# Tuning a nanobody against a small zinc finger protein

The target was the small CPxCG-related zinc finger protein: MAKTTNITKYTCDRCHDSAYLTDGDPRTSSDWHQIKHTTADGVTQEALACTSCQQEFKKLAATQDAAYTAWLTEGKD

The starting nanobody, numbered sequentially along its chain: QVQLQESGGGLVQPGGSLRLSCAASGSPFFINAEGWYRQAPGKQREQVATIYSYGRIDYADSVKGRFTISRDNAKNTVYLQMNSLKPEDTAVYYCNAEYVDYDEELRNSWGQGTQVTVSS

Predicted structure:
Amino acid sequence: MAKTTNITKYTCDRCHDSAYLTDGDPRTSSDWHQIKHTTADGVTQEALACTSCQQEFKKLAATQDAAYTAWLTEGKD
Amino acid sequence: QVQLQESGGGLVQPGGSLRLSCAASGSPFFINAEGWYRQAPGKQREQVATIYSYGRIDYADSVKGRFTISRDNAKNTVYLQMNSLKPEDTAVYYCNAEYVDYDEELRNSWGQGTQVTVSS
């Protein structure tokens, strides 16, 4: 008989949608993403996101990137 | 175990529309994904559309913009709306479900298939 395959539950920390995936399933990396956010006090927060929520996070980060760049250039002539 | 029953296939002229239905029965622990595959004579079975438990939807490039997959949770039914049908869409269409049963096994169930023929 085949050996028992481990199944892990992946849950998006933002939308709470889930999937049950076996070890080695390509979806574990293609659809489930660790995201990181550093707070104003320098604390790094990590979360797990599905692809949809990770894409929303990238839009937020891009807005933050733009604001940061503008802030940097305003400090000198 | 999950059992799947397709309906809605038939003969249609090019440019026409069909709606396939896939009714699921059984009580799995969790359904990861449900979808449609098709197989034309002399070709390998190919993915057409898949809807995942976490909202992702995949379409084959050849059907994007013409086919829409949807799910009615109250009826335990997945639909494939096929618009702007072409002769190359002629195939047997199969419903599939990927699920976890209470024995903690990941399983796939397949329907018997429904014929779609697009011809003048």

Every structure and every effect on binding described here was computed, not measured in an experiment.

## 1. F29L

The first candidate changed F29, in the binder's CDR1, whose ring rested against the target's Y20. Predicted binding with F29L held steady, and the starting design remained the reference, the design to beat.

The smaller leucine only grazed Y20. Since weakening that contact made little difference, the ring at position 29 probably contributed little.

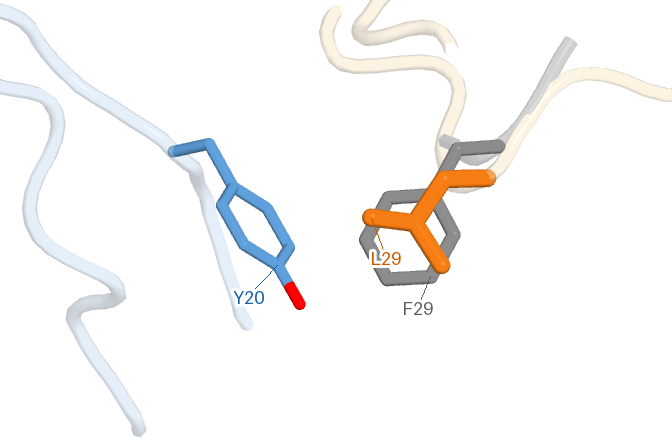
F29L beside the target's Y20, with the old side chain in gray, the new one in orange and target residues in blue. Throughout, dashed lines are the polar contacts of just the one model drawn; the discussion ignores those that don't recur across predictions.

## 2. Y54E

Y54, in CDR2, lay against the target's A19, D31 and W32 and formed a hydrogen bond with D31. Y54E likely made the nanobody a looser binder than the reference, and it was dropped.

The candidate could not be placed on the target with confidence, so its contacts are unknown. Chemistry suggests two problems: glutamate lacks tyrosine's broad ring, and it would bring a negative charge close to the negative D31.

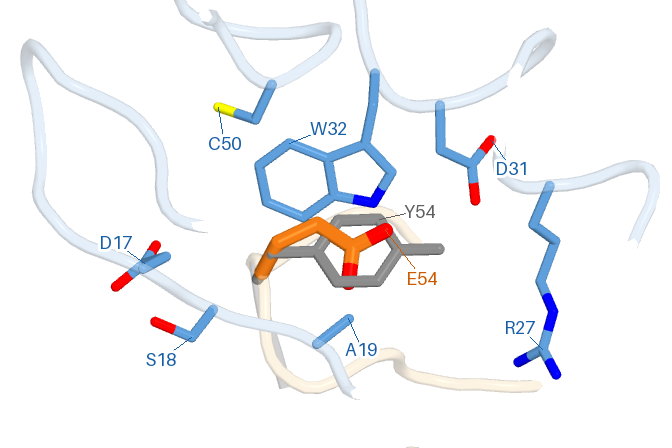
Y54E with the target's A19, D31, W32 and nearby residues.

## 3. V100I

In CDR3, V100 made a nonpolar contact with the target's Y20. With V100I in place, predicted binding stayed level, so the reference kept its valine.

Isoleucine, one carbon larger, held on to Y20 and also reached the target's I7, while the binder's Y52 settled against the target's R27. The contacts do not explain why these additions brought no clear gain.

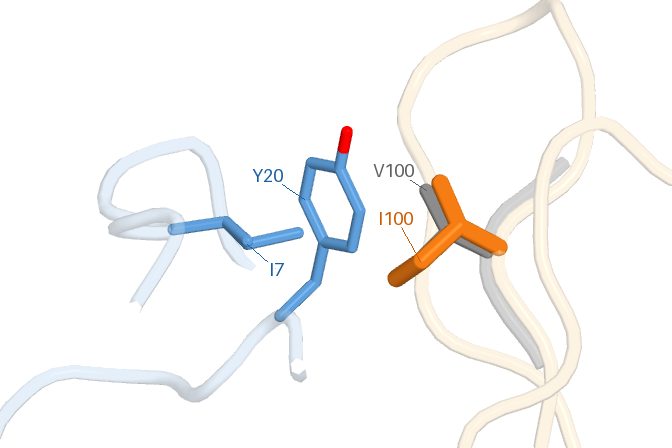
V100I with the target's I7 and Y20.

## 4. L106I

L106, further along CDR3, leaned on the target's T22. Applied to the reference, L106I favored binding in the prediction, and this candidate became the new reference.

I106 sat against the target's I7 and L21 instead of T22. Leucine and isoleucine are the same size but branch at different points, so the gain probably came from shape: the new side chain met greasy strand residues in place of a partly polar threonine.

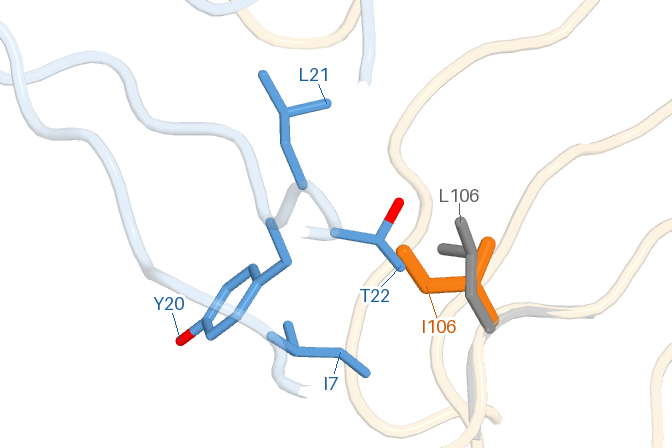
L106I among the target's I7, Y20, L21 and T22.

## 5. E105L

The neighboring CDR3 residue, E105, only brushed A2, K3 and I7 near the target's N-terminus. The short version for E105L: likely no change in binding. The glutamate stayed.

L105 kept just a faint touch with I7. A hydrophobic side chain helps mainly when it can be buried, and this position seemed too peripheral to offer that.

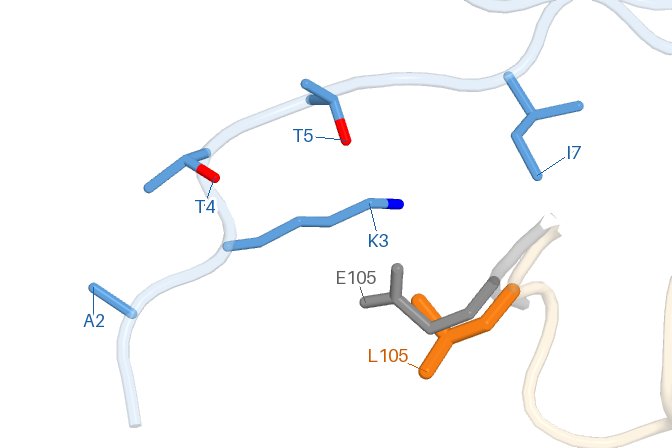
E105L near the target's A2, K3 and I7.

## 6. G55S

G55, in CDR2, had no consistent contact with the target. Predicted binding with G55S improved, and the mutation joined L106I in the reference.

The new serine made a hydrogen bond to S52, in a target helix, and the binder's Y54 gained contact with the target's D17. The hydroxyl may have helped directly, or replacing a flexible glycine may have steadied the loop.

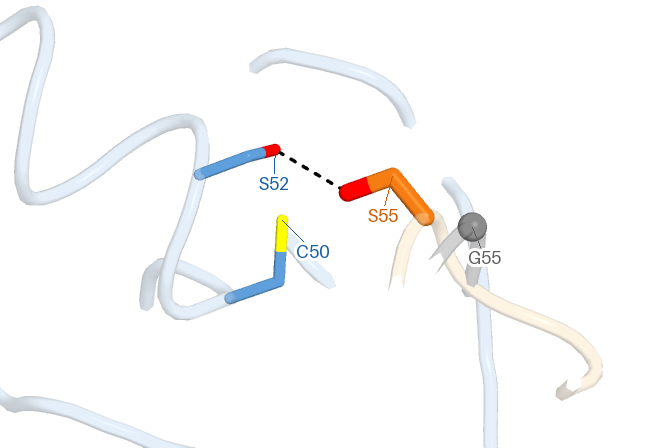
G55S with the target's C50 and S52.

## 7. E34T and E104W

This candidate carried two mutations. E34, in CDR1, had no lasting contact with the target, while E104, in CDR3, had a backbone hydrogen bond with the target's K3. Together, E34T and E104W likely made the nanobody a tighter binder, and both were carried into the new reference.

T34 still made no regular contact. W104 laid its large ring against the target's I7 and Y20, and the binder's I106 added T22 to its partners. Covering that hydrophobic patch is a plausible source of the gain, but neither mutation was tested alone, so the credit belongs to the pair.

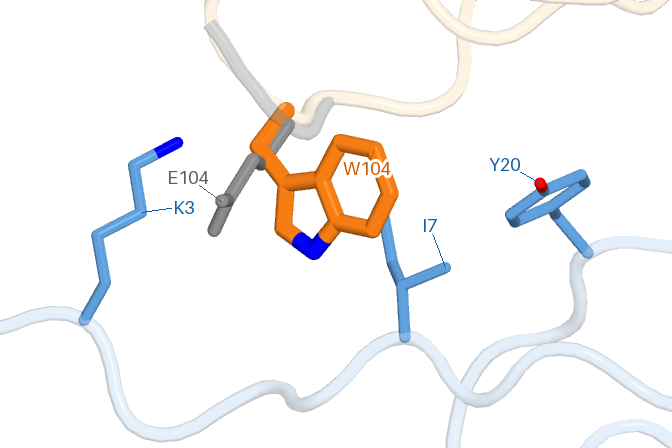
E104W with the target's K3, I7 and Y20.

## 8. F30N

F30, in CDR1, stretched across the target's S18, A19 and Y20, consecutive residues of a strand. With F30N in place, predicted binding fell sharply, and the mutation was rejected.

Asparagine kept the contact with Y20 but lost S18 and A19. The smaller side chain apparently could not cover the stretch of strand that the phenyl ring had spanned.

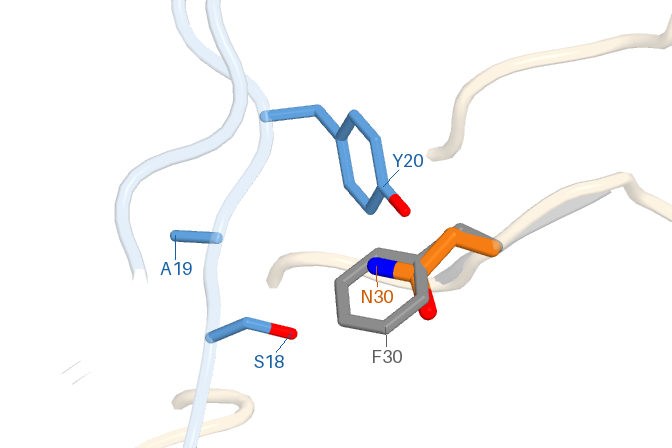
F30N along the target's S18, A19 and Y20.

## 9. F30L

The next candidate replaced the same ring, lying over the target's S18, A19 and Y20, with a nonpolar leucine. Applied to the reference, F30L strongly disfavored binding in the model, so F30 stayed.

Like asparagine, leucine reached only Y20. A polar and a greasy replacement had lost the same contacts, which suggests that position 30 needed the size and flat shape of the ring, beyond simple hydrophobicity.

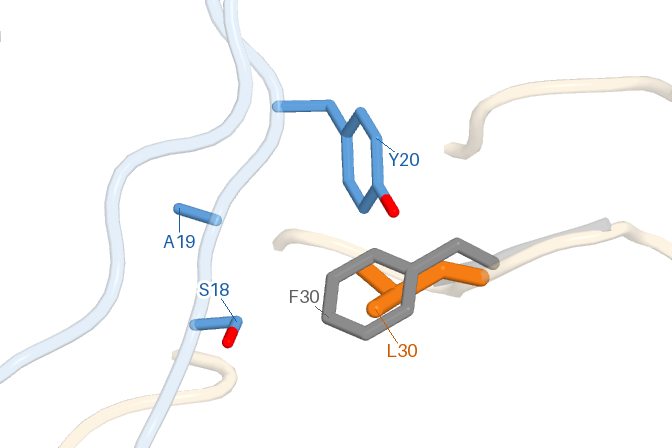
F30L along the target's S18, A19 and Y20.

## 10. R56G and I106H

R56, in CDR2, lay against the target's D31 and formed a salt bridge with it, while I106 touched the target's I7, L21 and T22. The short version for R56G with I106H: likely much worse binding. Neither was kept.

G56 had no stable contact, and H106 retained only T22. Elsewhere, the binder's V100 shifted from the target's Y20 to I7, and its Y54 picked up the target's C50. A charge pair and a hydrophobic fit disappeared together, so either or both could account for the drop.

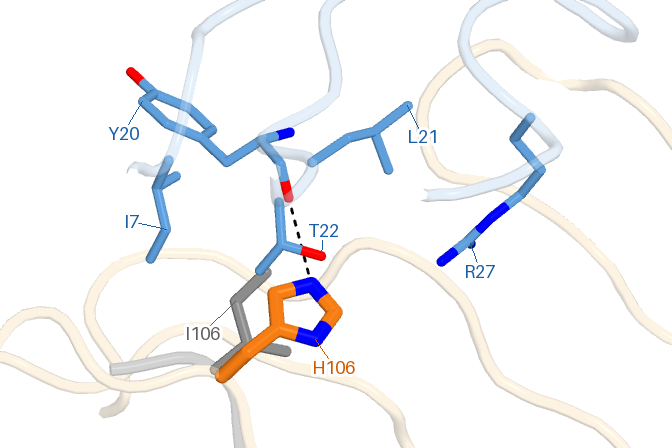
I106H with the target's I7, L21, T22 and nearby residues.

## 11. N32Y

N32, in CDR1, rested against the target's Y20 and made a hydrogen bond to that residue's backbone. Predicted binding with N32Y worsened greatly, leaving the reference unchanged.

No reliable binding arrangement emerged. A backbone hydrogen bond demands a precise distance and angle, and tyrosine probably could not reproduce the geometry of asparagine's short amide. Its bulk may also have crowded the strand.

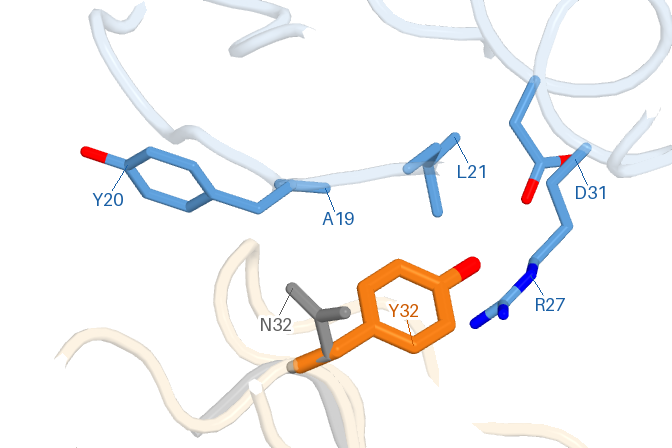
N32Y, laid onto the earlier design's pose, near the target's A19, Y20 and L21.

## 12. S53R and Y54V

In CDR2, S53 made a hydrogen bond to the backbone of the target's S18. Beside it, Y54 touched the target's D17, A19, D31 and W32 and kept its hydrogen bond to D31. S53R and Y54V together likely made the nanobody a far looser binder, and both were discarded.

The model gave no dependable placement. Arginine is much longer than serine, and valine has neither tyrosine's ring nor its hydroxyl. Both hydrogen bonds were plausibly lost, but the two effects could not be separated.

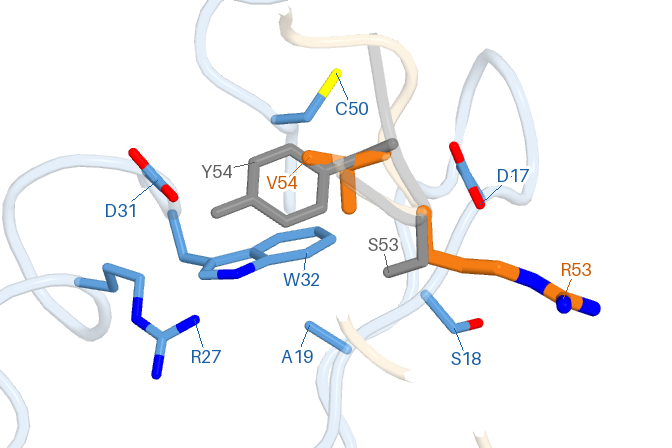
S53R and Y54V with the target's S18, A19, D31, W32 and nearby residues.

## 13. S55L and W104I

In the current reference, S55 only skimmed the target's D17, C50 and S52, whereas W104 pressed against the target's I7 and Y20. With S55L and W104I in place, predicted binding fell steeply, and the reference kept both of its residues.

L55 made contact with the target's S52, but I104 lost Y20 and hardly reached I7. The binder's I106 also lost T22. This fits the idea that the large ring supported the CDR3 contacts, although removing serine's hydroxyl at position 55 may have mattered too.

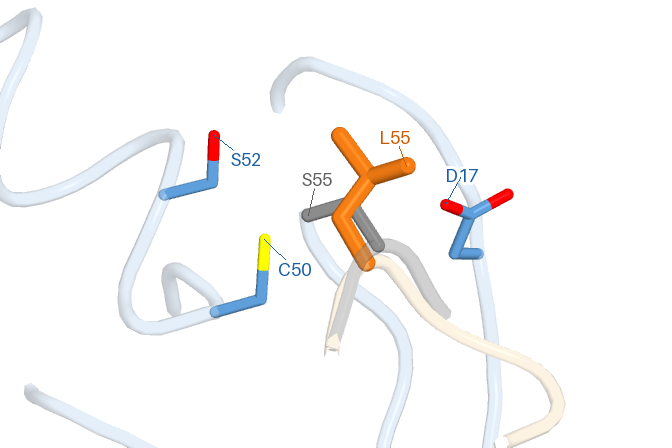
S55L with the target's D17, C50 and S52.

## 14. S53L

This candidate changed only S53, the serine bonded to the backbone of the target's S18. Applied to the reference, S53L was predicted to disfavor binding heavily, and it was set aside.

Leucine's side chain cannot form a hydrogen bond, and it made only glancing contact with the target's D17 and S18. Along with the earlier arginine candidate, this suggests that a small polar residue suited the spot next to the strand.

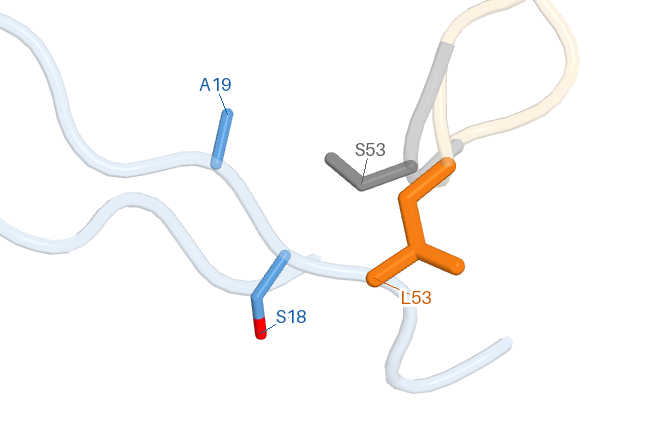
S53L beside the target's S18 and A19.

## 15. Y54F

Y54F removed just the hydroxyl from the tyrosine that touched the target's D17, A19, D31 and W32 and was hydrogen bonded to D31. The short version: likely much worse binding. The tyrosine stayed.

F54 touched all the same residues, and only the hydrogen bond to D31 was missing. That makes this an unusually clean comparison, pointing to the hydroxyl as a major contributor that the ring alone could not make up for.

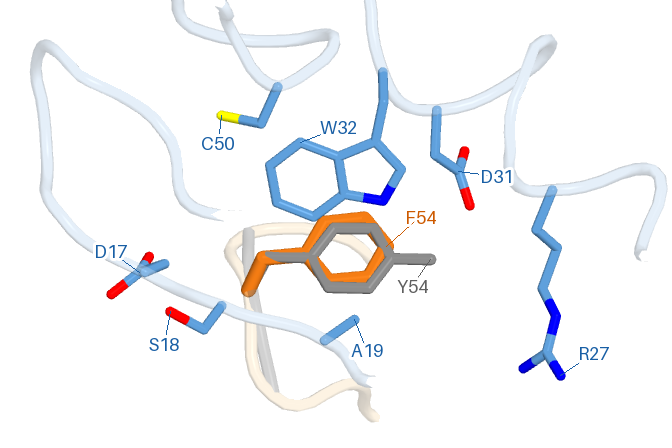
Y54F among the target's D17, A19, D31, W32 and nearby residues.

## 16. F29W

The binder's F29, still resting on the target's Y20, was next given a larger ring. Predicted binding with F29W held about even, so the reference was unchanged.

Tryptophan kept the contact and added a hydrogen bond to Y20, with no clear benefit. Since both a smaller and a larger hydrophobic residue were tolerated, position 29 appeared much less demanding than position 30.

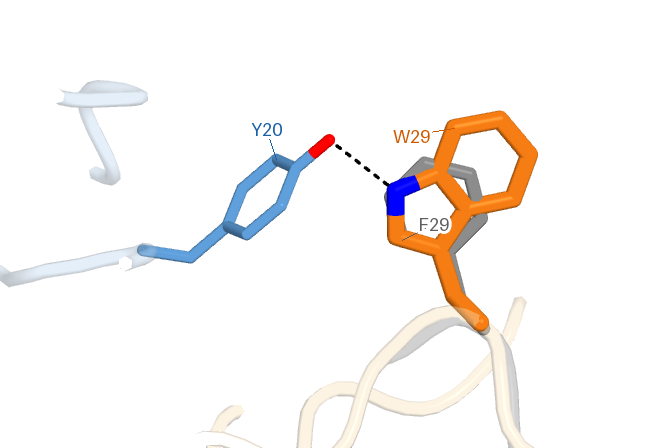
F29W beside the target's Y20.

## 17. R56I

Here R56, which lay against the target's D31 and formed a salt bridge with it, was mutated alone. R56I likely made the nanobody a much looser binder than the reference and was not adopted.

The predicted placement was too uncertain to read contacts from. Isoleucine has neither arginine's reach nor its positive charge, so losing the salt bridge is the likely explanation. That agrees with the earlier R56G candidate, this time without a second mutation to cloud the comparison.

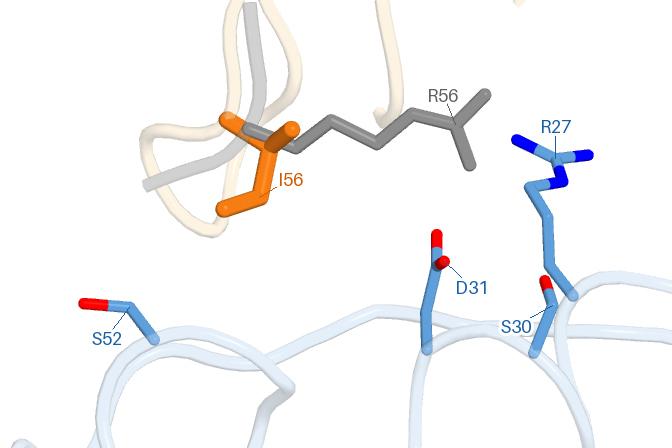
R56I, laid onto the earlier design's pose, near the target's R27, S30, D31 and S52.

## 18. Y54D

This candidate put aspartate in place of Y54, whose ring met the target's D17, A19, D31 and W32 and whose hydroxyl bonded to D31. With Y54D in place, predicted binding dropped a long way, and the mutation was rejected.

D54 touched the target's W32 and C50, but its negative charge sat close to D31. The binder's Y52 gained contact with the target's R27, and S55 formed a hydrogen bond to the target's D17, while I106 lost L21 and T22. Charge repulsion probably compounded the loss of the tyrosine, as suspected for glutamate.

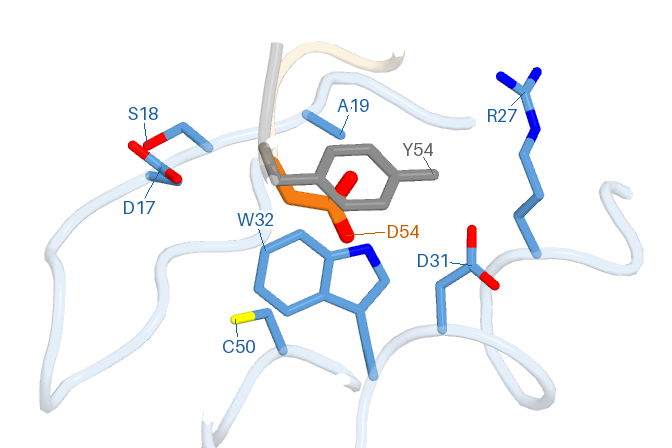
Y54D with the target's D31, W32, C50 and nearby residues.

## 19. N32A and Y54L

The binder's N32 was hydrogen bonded to the backbone of the target's Y20, and its Y54 to D31, with the ring against D17, A19, D31 and W32. Applied to the reference, N32A and Y54L strongly disfavored binding in the prediction. Neither was carried forward.

The model found no convincing way to seat this candidate. Neither new side chain can form hydrogen bonds, which fits the earlier losses at both positions, though each mutation's share is unknown.

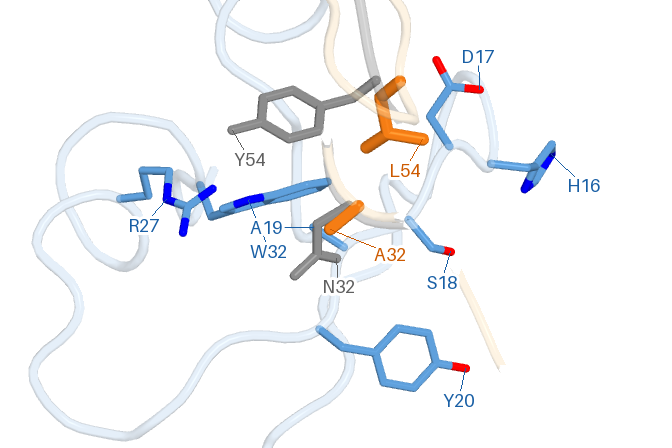
N32A and Y54L, laid onto the earlier design's pose, near the target's S18, A19, Y20 and W32.

## What this target wants from a binder

The best design was candidate 7, carrying E34T, G55S, E104W and L106I: QVQLQESGGGLVQPGGSLRLSCAASGSPFFINATGWYRQAPGKQREQVATIYSYSRIDYADSVKGRFTISRDNAKNTVYLQMNSLKPEDTAVYYCNAEYVDYDWEIRNSWGQGTQVTVSS

Its predicted binding was far better than the starting nanobody's, and its modelled interface was moderately confident.

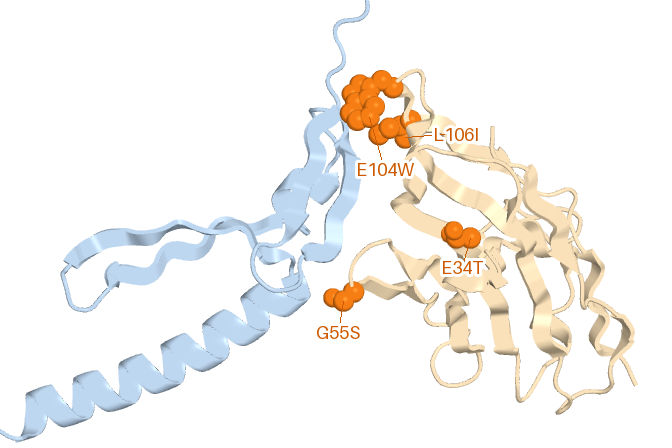
The final complex, with the target in pale blue, the binder in pale orange and the side chains that differ from the start as orange spheres.

Along the target strand from S18 to Y20, the predictions favored a broad aromatic ring at binder position 30 and compact polar residues, N32 and S53, bonded to the target's backbone. At the target's D31, they favored both a tyrosine with its hydroxyl at position 54 and a positively charged arginine at 56. Serine was preferred to glycine between them. The binder's E98 formed a salt bridge with the target's R27 in both the starting and final designs, but it was never varied.

Over the target's I7, Y20, L21 and T22, the predictions favored well-fitted hydrophobic side chains: isoleucine at 106 and probably tryptophan at 104, which arrived together with T34. Positions 29, 100 and 105 tolerated the replacements tried without clear gain.

The changes to avoid, as far as these predictions go, were shrinking F30, putting bulky residues at 32 or 53, placing negative charge near the target's D31, and trading the hydrogen bonds or salt bridge at 53, 54 and 56 for purely nonpolar side chains.